Mutating a minibinder against bacterial molybdopterin synthase catalytic subunit

The target, molybdopterin synthase catalytic subunit: MTSGMGAAVYFSGVVRGSEDAQPISAIEYECFRPMAEHQFHQLFDELERRWPVESVRLVHRIGVVQVNEQSLWVEVVAPHRGEAFVACQWLIDEMKRVVPIWKKPQP

The starting 83-residue binder: QAERSAREMVRLFAMFMAQLRAAGKDPLSEQTEEILRTFARDEGYSDEEIDELIAEAEELLSRGEIPYPRYEDDPELEVRWRR

Here is the predicted structure of the unmutated complex.
């Protein structure tokens, strides 16, 4: 057990006002939940194998998210900050590659 | 994590492809294939078996008999893990 003083890293993904150099007002997110949940659990298993993290929590909004609103929130808790940052970045990069969440920009 | 049968895998693939098509996305894009292959490898399938799973799912999709999955209108996807 690796509890005690440690690090918590938080990431907030915020919808920007443009997509592919075009102004937008919002993004509509959809996902295929059965595969999305499975893929996240597989990513968590790999993350634990790579780094001594204590916990991971991730929330992605589904449906219409306005510009300047948060679409993604991630928390990674680990014994030290280096592993918390690295694991958080890895998780976000991998979810964008293999988790079935897609966006539909709204003009 | 239990291994899914080939029949269940084909059904899931076809449902995912149908949902993408309903959203105006290419159900056979390079990204879609990467997602499908990653999922199937995690379930223990070889690349050759995955080729067959994708081909069968494409055929089911072409017949138009896969119901679009209707999941609850949950405004969030939340996942967590802890030691």
């Amino acid at each position: 057990m690796t509890s005690g003083m440690g690090a918590a890293v938080y990431f907030s993904g915020v919808v920007r006002g443009s997509e592919d150099a075009q102004p937008i007002s919002a993004i509509e997110y959809e996902c295929f939940r059965p595969m999305a949940e499975h893929q996240f659990h597989q990513l968590f298993d790999e993350l634990e194998r790579r780094w001594p993290v204590e916990s991971v929590r991730l929330v992605h909004r589904i449906g219409v998210v306005q510009v300047n609103e948060q679409s993604l929130w991630v928390e990674v808790v680990a014994p030290h900050r280096g592993e918390a940052f690295v694991a958080c970045q890895w998780l976000i990069d991998e979810m964008k590659r293999v988790v079935p969440i897609w966006k539909k920009p709204q003009p | 994590q239990a291994e899914r049968s080939a029949r269940e895998m084909v059904r899931l693939f076809a449902m995912f492809m149908a949902q993408l098509r309903a959203a105006g996305k290419d159900p056979l894009s390079e990204q879609t294939e990467e997602i499908l292959r990653t999922f199937a490898r995690d379930e223990g399938y070889s690349d050759e078996e995955i080729d067959e799973l994708i081909a069968e799912a494409e055929e089911l999709l072409s017949r138009g008999e896969i119901p679009y999955p209707r999941y609850e209108d949950d405004p969030e996807l939340e996942v967590r893990w802890r030691r």

The site had two parts. Two binder helices covered a largely hydrophobic target patch around Phe32, Met35, Val98, Pro100 and Trp102, while a binder strand paired with the target's backbone from Glu54 to Ile62. All structures and outcomes here were computed from models of the interface, not measured. Each step was compared with the parent sequence, the best design up to that point.

Step 1, F16K, replaced a ring on the binder's first helix that lay against target Phe32, Met35, Pro100 and Trp102. With F16K, the binder was predicted to hold the target less firmly. The lysine found no lasting partner, probably because charge suited this greasy patch poorly, and it was dropped.

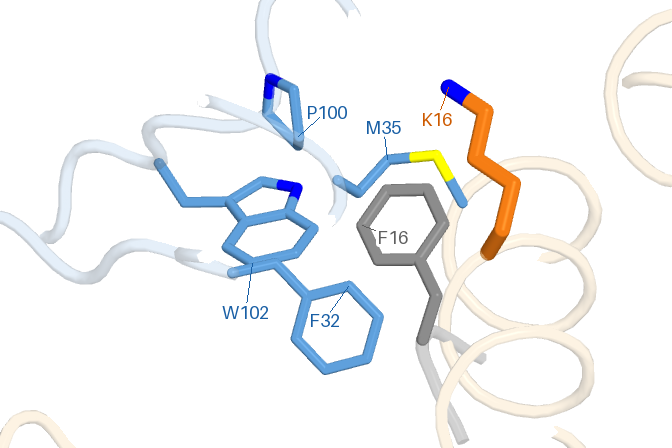
F16K beside target Phe32, Met35, Pro100 and Trp102, with the old side chain gray, the new one orange and target residues blue. These views use one predicted model apiece and draw its polar contacts as dashes; a bond that most other predictions lack is treated as absent in the text.

Step 2, P69K, changed a loop proline that grazed target Phe32. The mutation preserved predicted binding. The lysine made no steady contact, suggesting a peripheral position, and the parent sequence stayed.

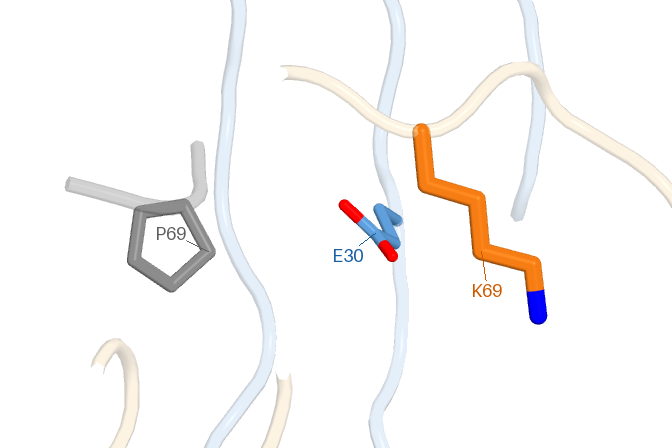
P69K near target Glu30, with the old binder overlaid on the new pose.

Step 3 combined F16I, at the hydrophobic patch, with L77M, whose strand leucine touched target Glu37, Phe40 and Ile62. The computed outcome was a large loss, and both were dropped. The binder could not be placed reliably, so contacts offered no explanation.

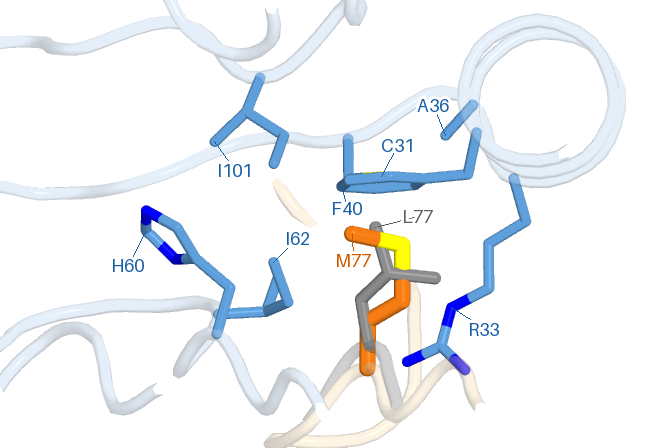
L77M among target Phe40, His60 and Ile62.

Step 4, Q31H, changed a second-helix glutamine that hardly reached target Lys96 and Arg97. Next to the parent sequence, this variant was predicted to bind better, and it was kept. The histidine hydrogen-bonded to the backbone of both residues, probably anchoring the helix.

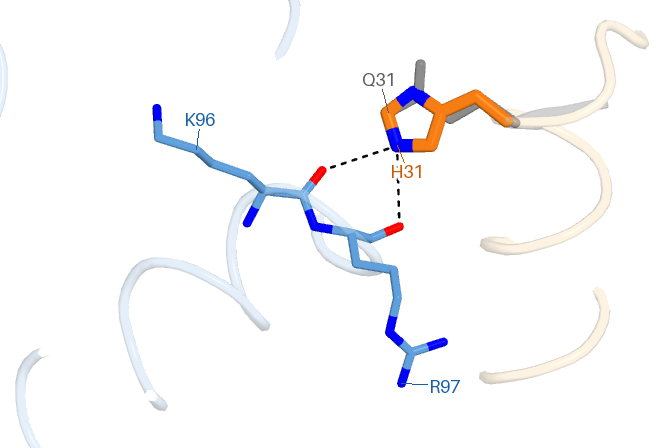
Q31H beside target Lys96 and Arg97.

Step 5 made I35Y, Y71W and R80V. The helical isoleucine touched target Val98 and Pro100, the loop tyrosine target Pro34, and the strand arginine target Arg57. Together they conferred greatly diminished predicted binding and were dropped. Binder Tyr35 lay against target Met35 and Gln39 instead, and binder Lys25 and His31 lost their hydrogen bonds. The bulkier ring may have displaced the helix, but it was not tested alone.

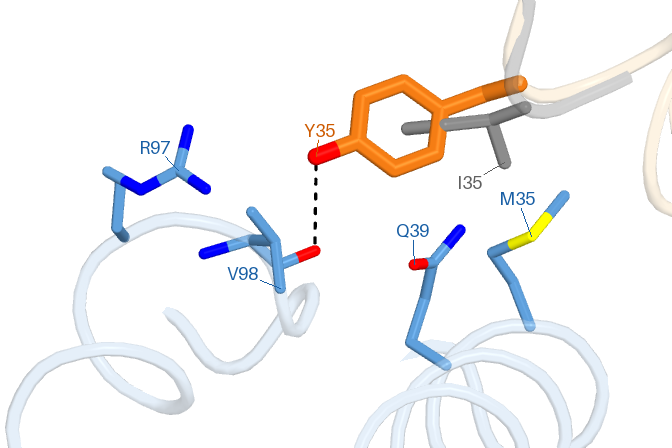
I35Y near target Met35, Gln39 and Val98, with the old binder overlaid on the new pose.

Step 6 made Q19A, H31I and W81R. The glutamine hydrogen-bonded to the target backbone at Cys31, the histidine did so at Lys96 and Arg97, and the strand tryptophan covered a target surface including Phe44 and Glu48. This binder was expected to bind less avidly and was set aside. The arginine formed salt bridges with target Asp45 and Glu48, but the lost hydrogen bonds may have outweighed them.

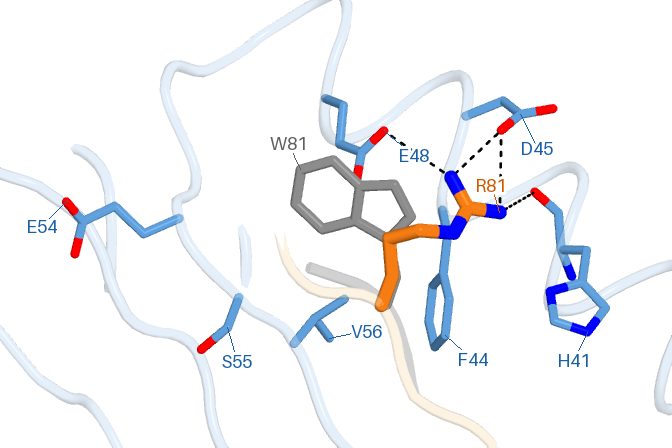
W81R beside target Phe44, Asp45 and Glu48.

Step 7 combined W81R with A23S and P75E. The first-helix alanine skimmed target Glu30, Trp102 and Lys104, and the loop proline shared a backbone hydrogen bond with target Ile62. The modelled binder held the target more firmly, and all three were kept. The serine hydrogen-bonded to target Glu30 and Trp102, the glutamate retained the backbone bond, and the arginine again bridged the two acids. These added polar pairings plausibly helped, though no mutation was isolated.

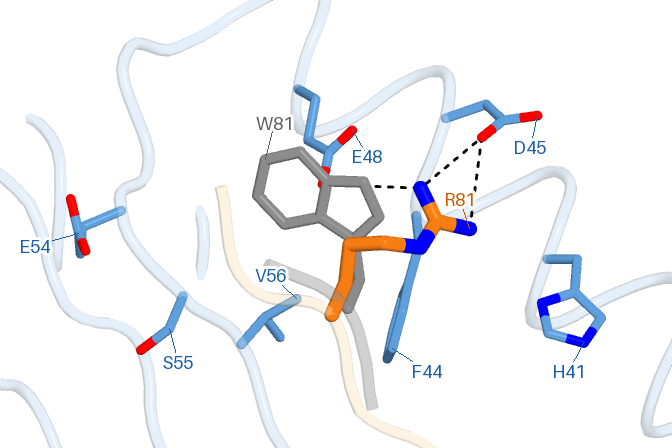
W81R among target His41, Phe44, Asp45 and Glu48.

Step 8, D74E, lengthened a loop residue in slight contact with target Arg33 and Ile62. The mutation loosened predicted binding and was dropped. The glutamate only brushed the target, the pose shifted, and binder Met15, Phe16 and Gln19 each lost a contact. The longer side chain may have fitted the original docking poorly.

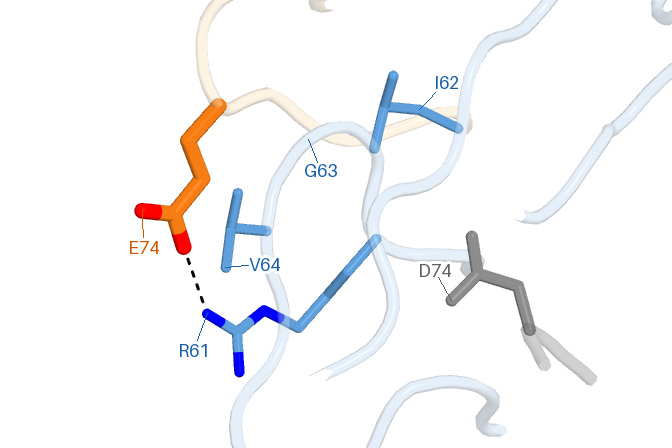
D74E near target Ile62, Gly63 and Val64, with the old binder overlaid on the new pose.

Step 9, F16A with I35V, shrank two residues that both touched target Pro100. The computed outcome was essentially no change, so neither was adopted. The alanine touched only target Phe32, but the valine reached target Val98, Val99, Pro100 and Trp102, and binder Phe13 met target Met35. This repacking probably compensated for the missing ring.

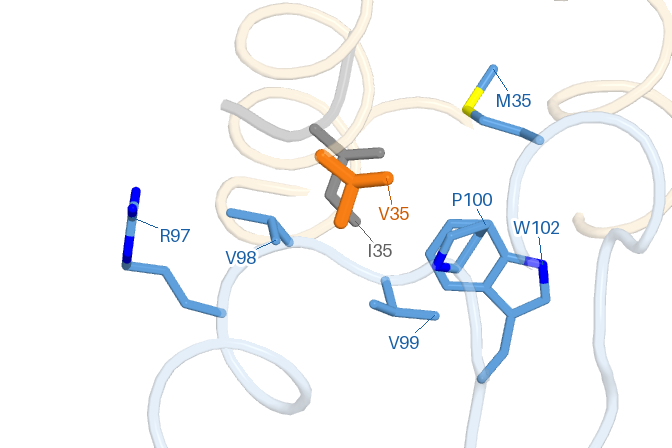
I35V beside target Val98, Val99, Pro100 and Trp102.

Step 10 paired L20A with E76D. The helical leucine touched target Trp102, while the strand glutamate touched target Val59 and bonded through its backbone to target Arg33. The variant was predicted to bind worse and was discarded. The alanine still reached Trp102 and the aspartate gained a salt bridge with target Arg61, but binder Glu75 lost its backbone bond to target Ile62. Thinner packing or disturbed strand pairing could have been responsible.

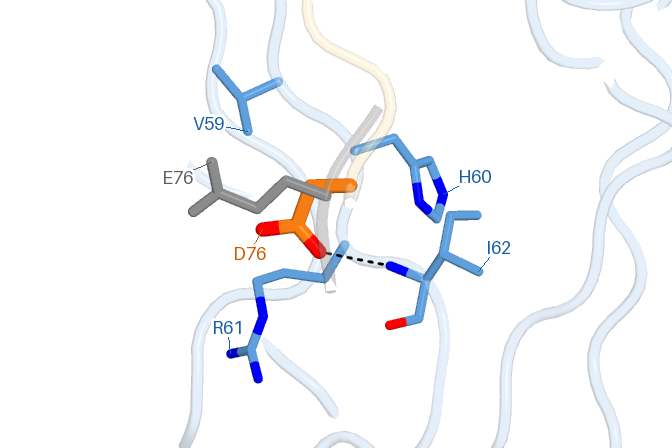
E76D beside target Val59, Arg61 and Ile62.

Step 11 made Q1S, at the free terminus, and T38V, whose second-helix threonine rested on target Val98. The pair conferred improved predicted binding and was kept. The serine stayed free, the valine kept the contact, and binder Arg81 gained a hydrogen bond to target His41. A methyl in place of a hydroxyl plausibly suited the nonpolar neighbor, though neither mutation was tested alone.

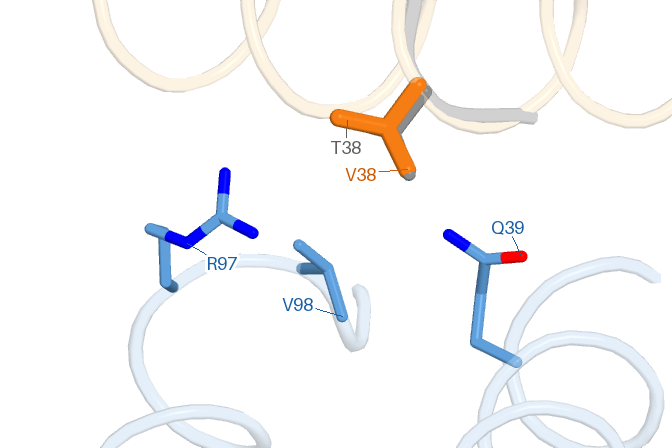
T38V beside target Gln39, Arg97 and Val98.

Step 12 made F16Q at the hydrophobic patch, D74F beside target Arg33, and E78Y, whose strand glutamate formed a salt bridge with target Arg57. This binder was expected to bind far less avidly and was dropped. No trustworthy pose emerged, perhaps because both halves of the interface were disturbed at once.

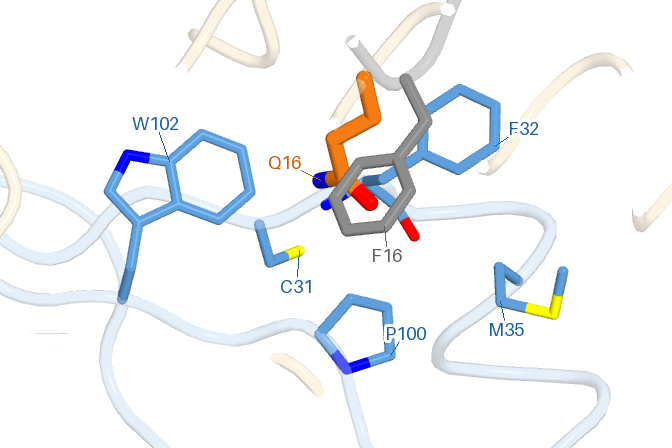
F16Q among target Phe32, Met35, Pro100 and Trp102.

Step 13 paired M15Q, whose first-helix methionine touched target Phe32, with E72P, at a loop position without steady contact. The binder was predicted to hold the target more firmly, and both were carried forward. The glutamine stayed on Phe32, and binder Glu75 gained a salt bridge with target Arg33. The proline made no contact but may have stiffened the loop; the two effects were not separated.

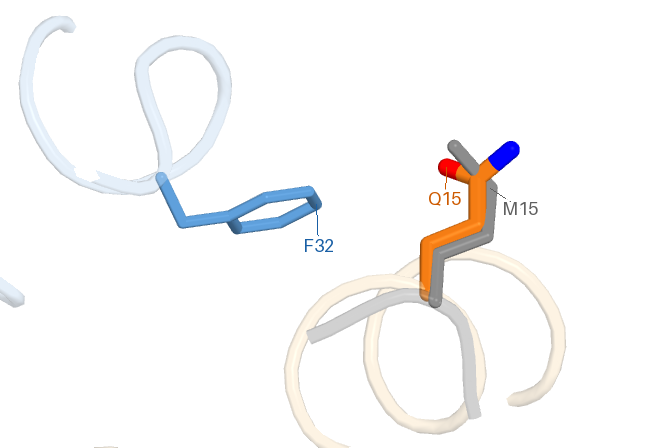
M15Q beside target Phe32.

Step 14 made two loop mutations, K25Q and L28Y. The lysine lay on target Trp102 and hydrogen-bonded to the backbone of target Lys103, while the leucine had no regular partner. The pair greatly loosened predicted binding and was dropped. The glutamine lost both interactions, the tyrosine added none, and binder Ser23 lost its bond to target Glu30. The lysine's long chain and terminal amine had probably secured this edge.

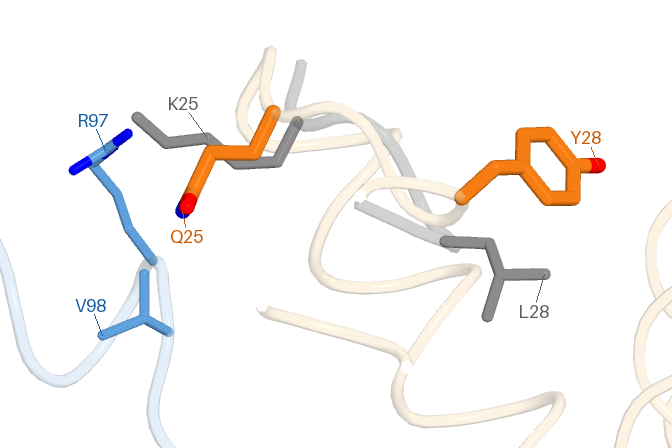
K25Q and L28Y near target Arg97 and Val98, with the old binder overlaid on the new pose.

Step 15 paired K25Q with D74E, whose aspartate now just grazed target Ile62. The computed outcome was a large loss, and the parent sequence stood. The lysine's contacts vanished again, and the pose shifted, as in step 8. Two large losses sharing K25Q pointed to the lysine, although D74E had also hurt alone.

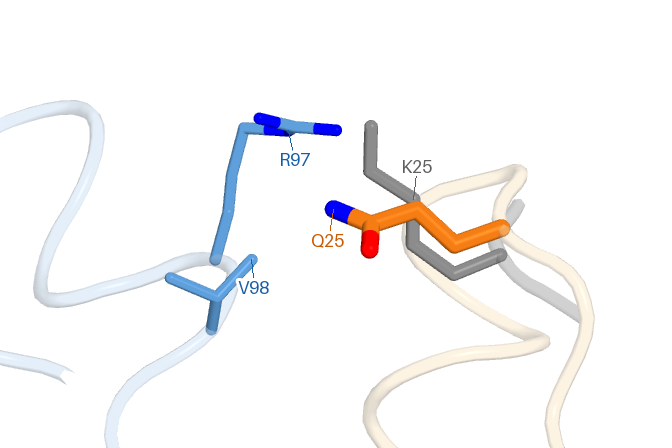
K25Q near target Arg97 and Val98, with the old binder overlaid on the new pose.

Step 16 made D42N, on the second helix against target Gln42, and R80E, whose arginine sat near the like-charged target Arg57. The variant was predicted to bind about equally well and was not adopted. Both residues kept their neighbors and no salt bridge formed, suggesting that the repulsion had cost little.

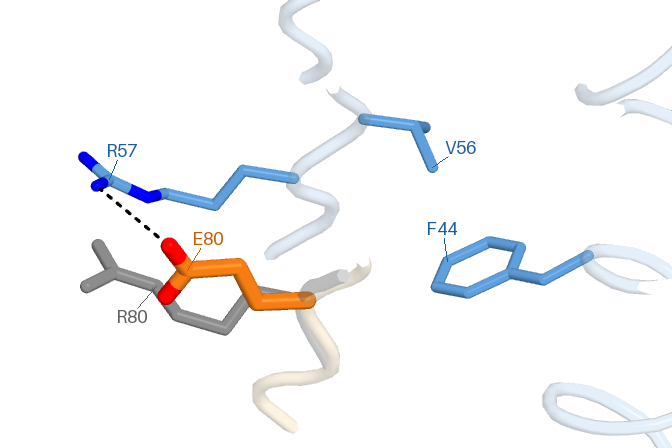
R80E beside target Phe44, Val56 and Arg57.

Step 17 combined R4F, whose loop arginine brushed target His38, with F16Y at the hydrophobic patch. They conferred greatly diminished predicted binding and were dropped. The phenylalanine settled on His38 and the tyrosine kept all four target partners, while binder Glu75 lost its salt bridge. Burying a hydroxyl may have been costly, but the contacts did not clearly explain so large a loss.

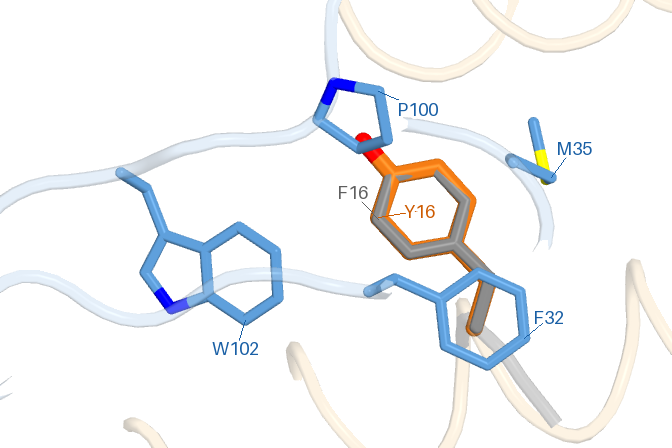
F16Y among target Phe32, Met35, Pro100 and Trp102.

The best design came from step 13, carried Q1S, M15Q, A23S, Q31H, T38V, E72P, P75E and W81R, and was predicted to bind far better than the start.

Its sequence: SAERSAREMVRLFAQFMAQLRASGKDPLSEHTEEILRVFARDEGYSDEEIDELIAEAEELLSRGEIPYPRYPDDEELEVRRRR

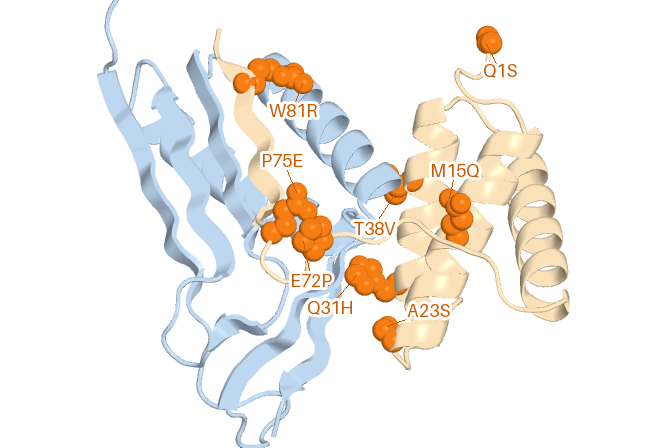
The final complex, with the target pale blue, the binder pale orange and the changed side chains as orange spheres.

Overall, the predictions favored nonpolar binder side chains over the target's hydrophobic patch: Phe16, Leu20, Ile35 and Val38, supported by the unvaried Leu12, Leu36 and Phe39. Around that core, they favored hydrogen bonds from binder Gln19, Ser23, Lys25 and His31. Along the strand and adjoining loop, they favored intact backbone pairing and complementary charges, with binder Glu75, Glu78 and Arg81 facing target Arg33, Arg57 and the Asp45/Glu48 pair, respectively. They disfavored lysine at binder position 16 and glutamate at 74. On evidence from combined mutations only, they also disfavored other polar groups at 16, a bulky ring at 35 and replacing Lys25, while alanine at 16 was tolerated alongside valine at 35.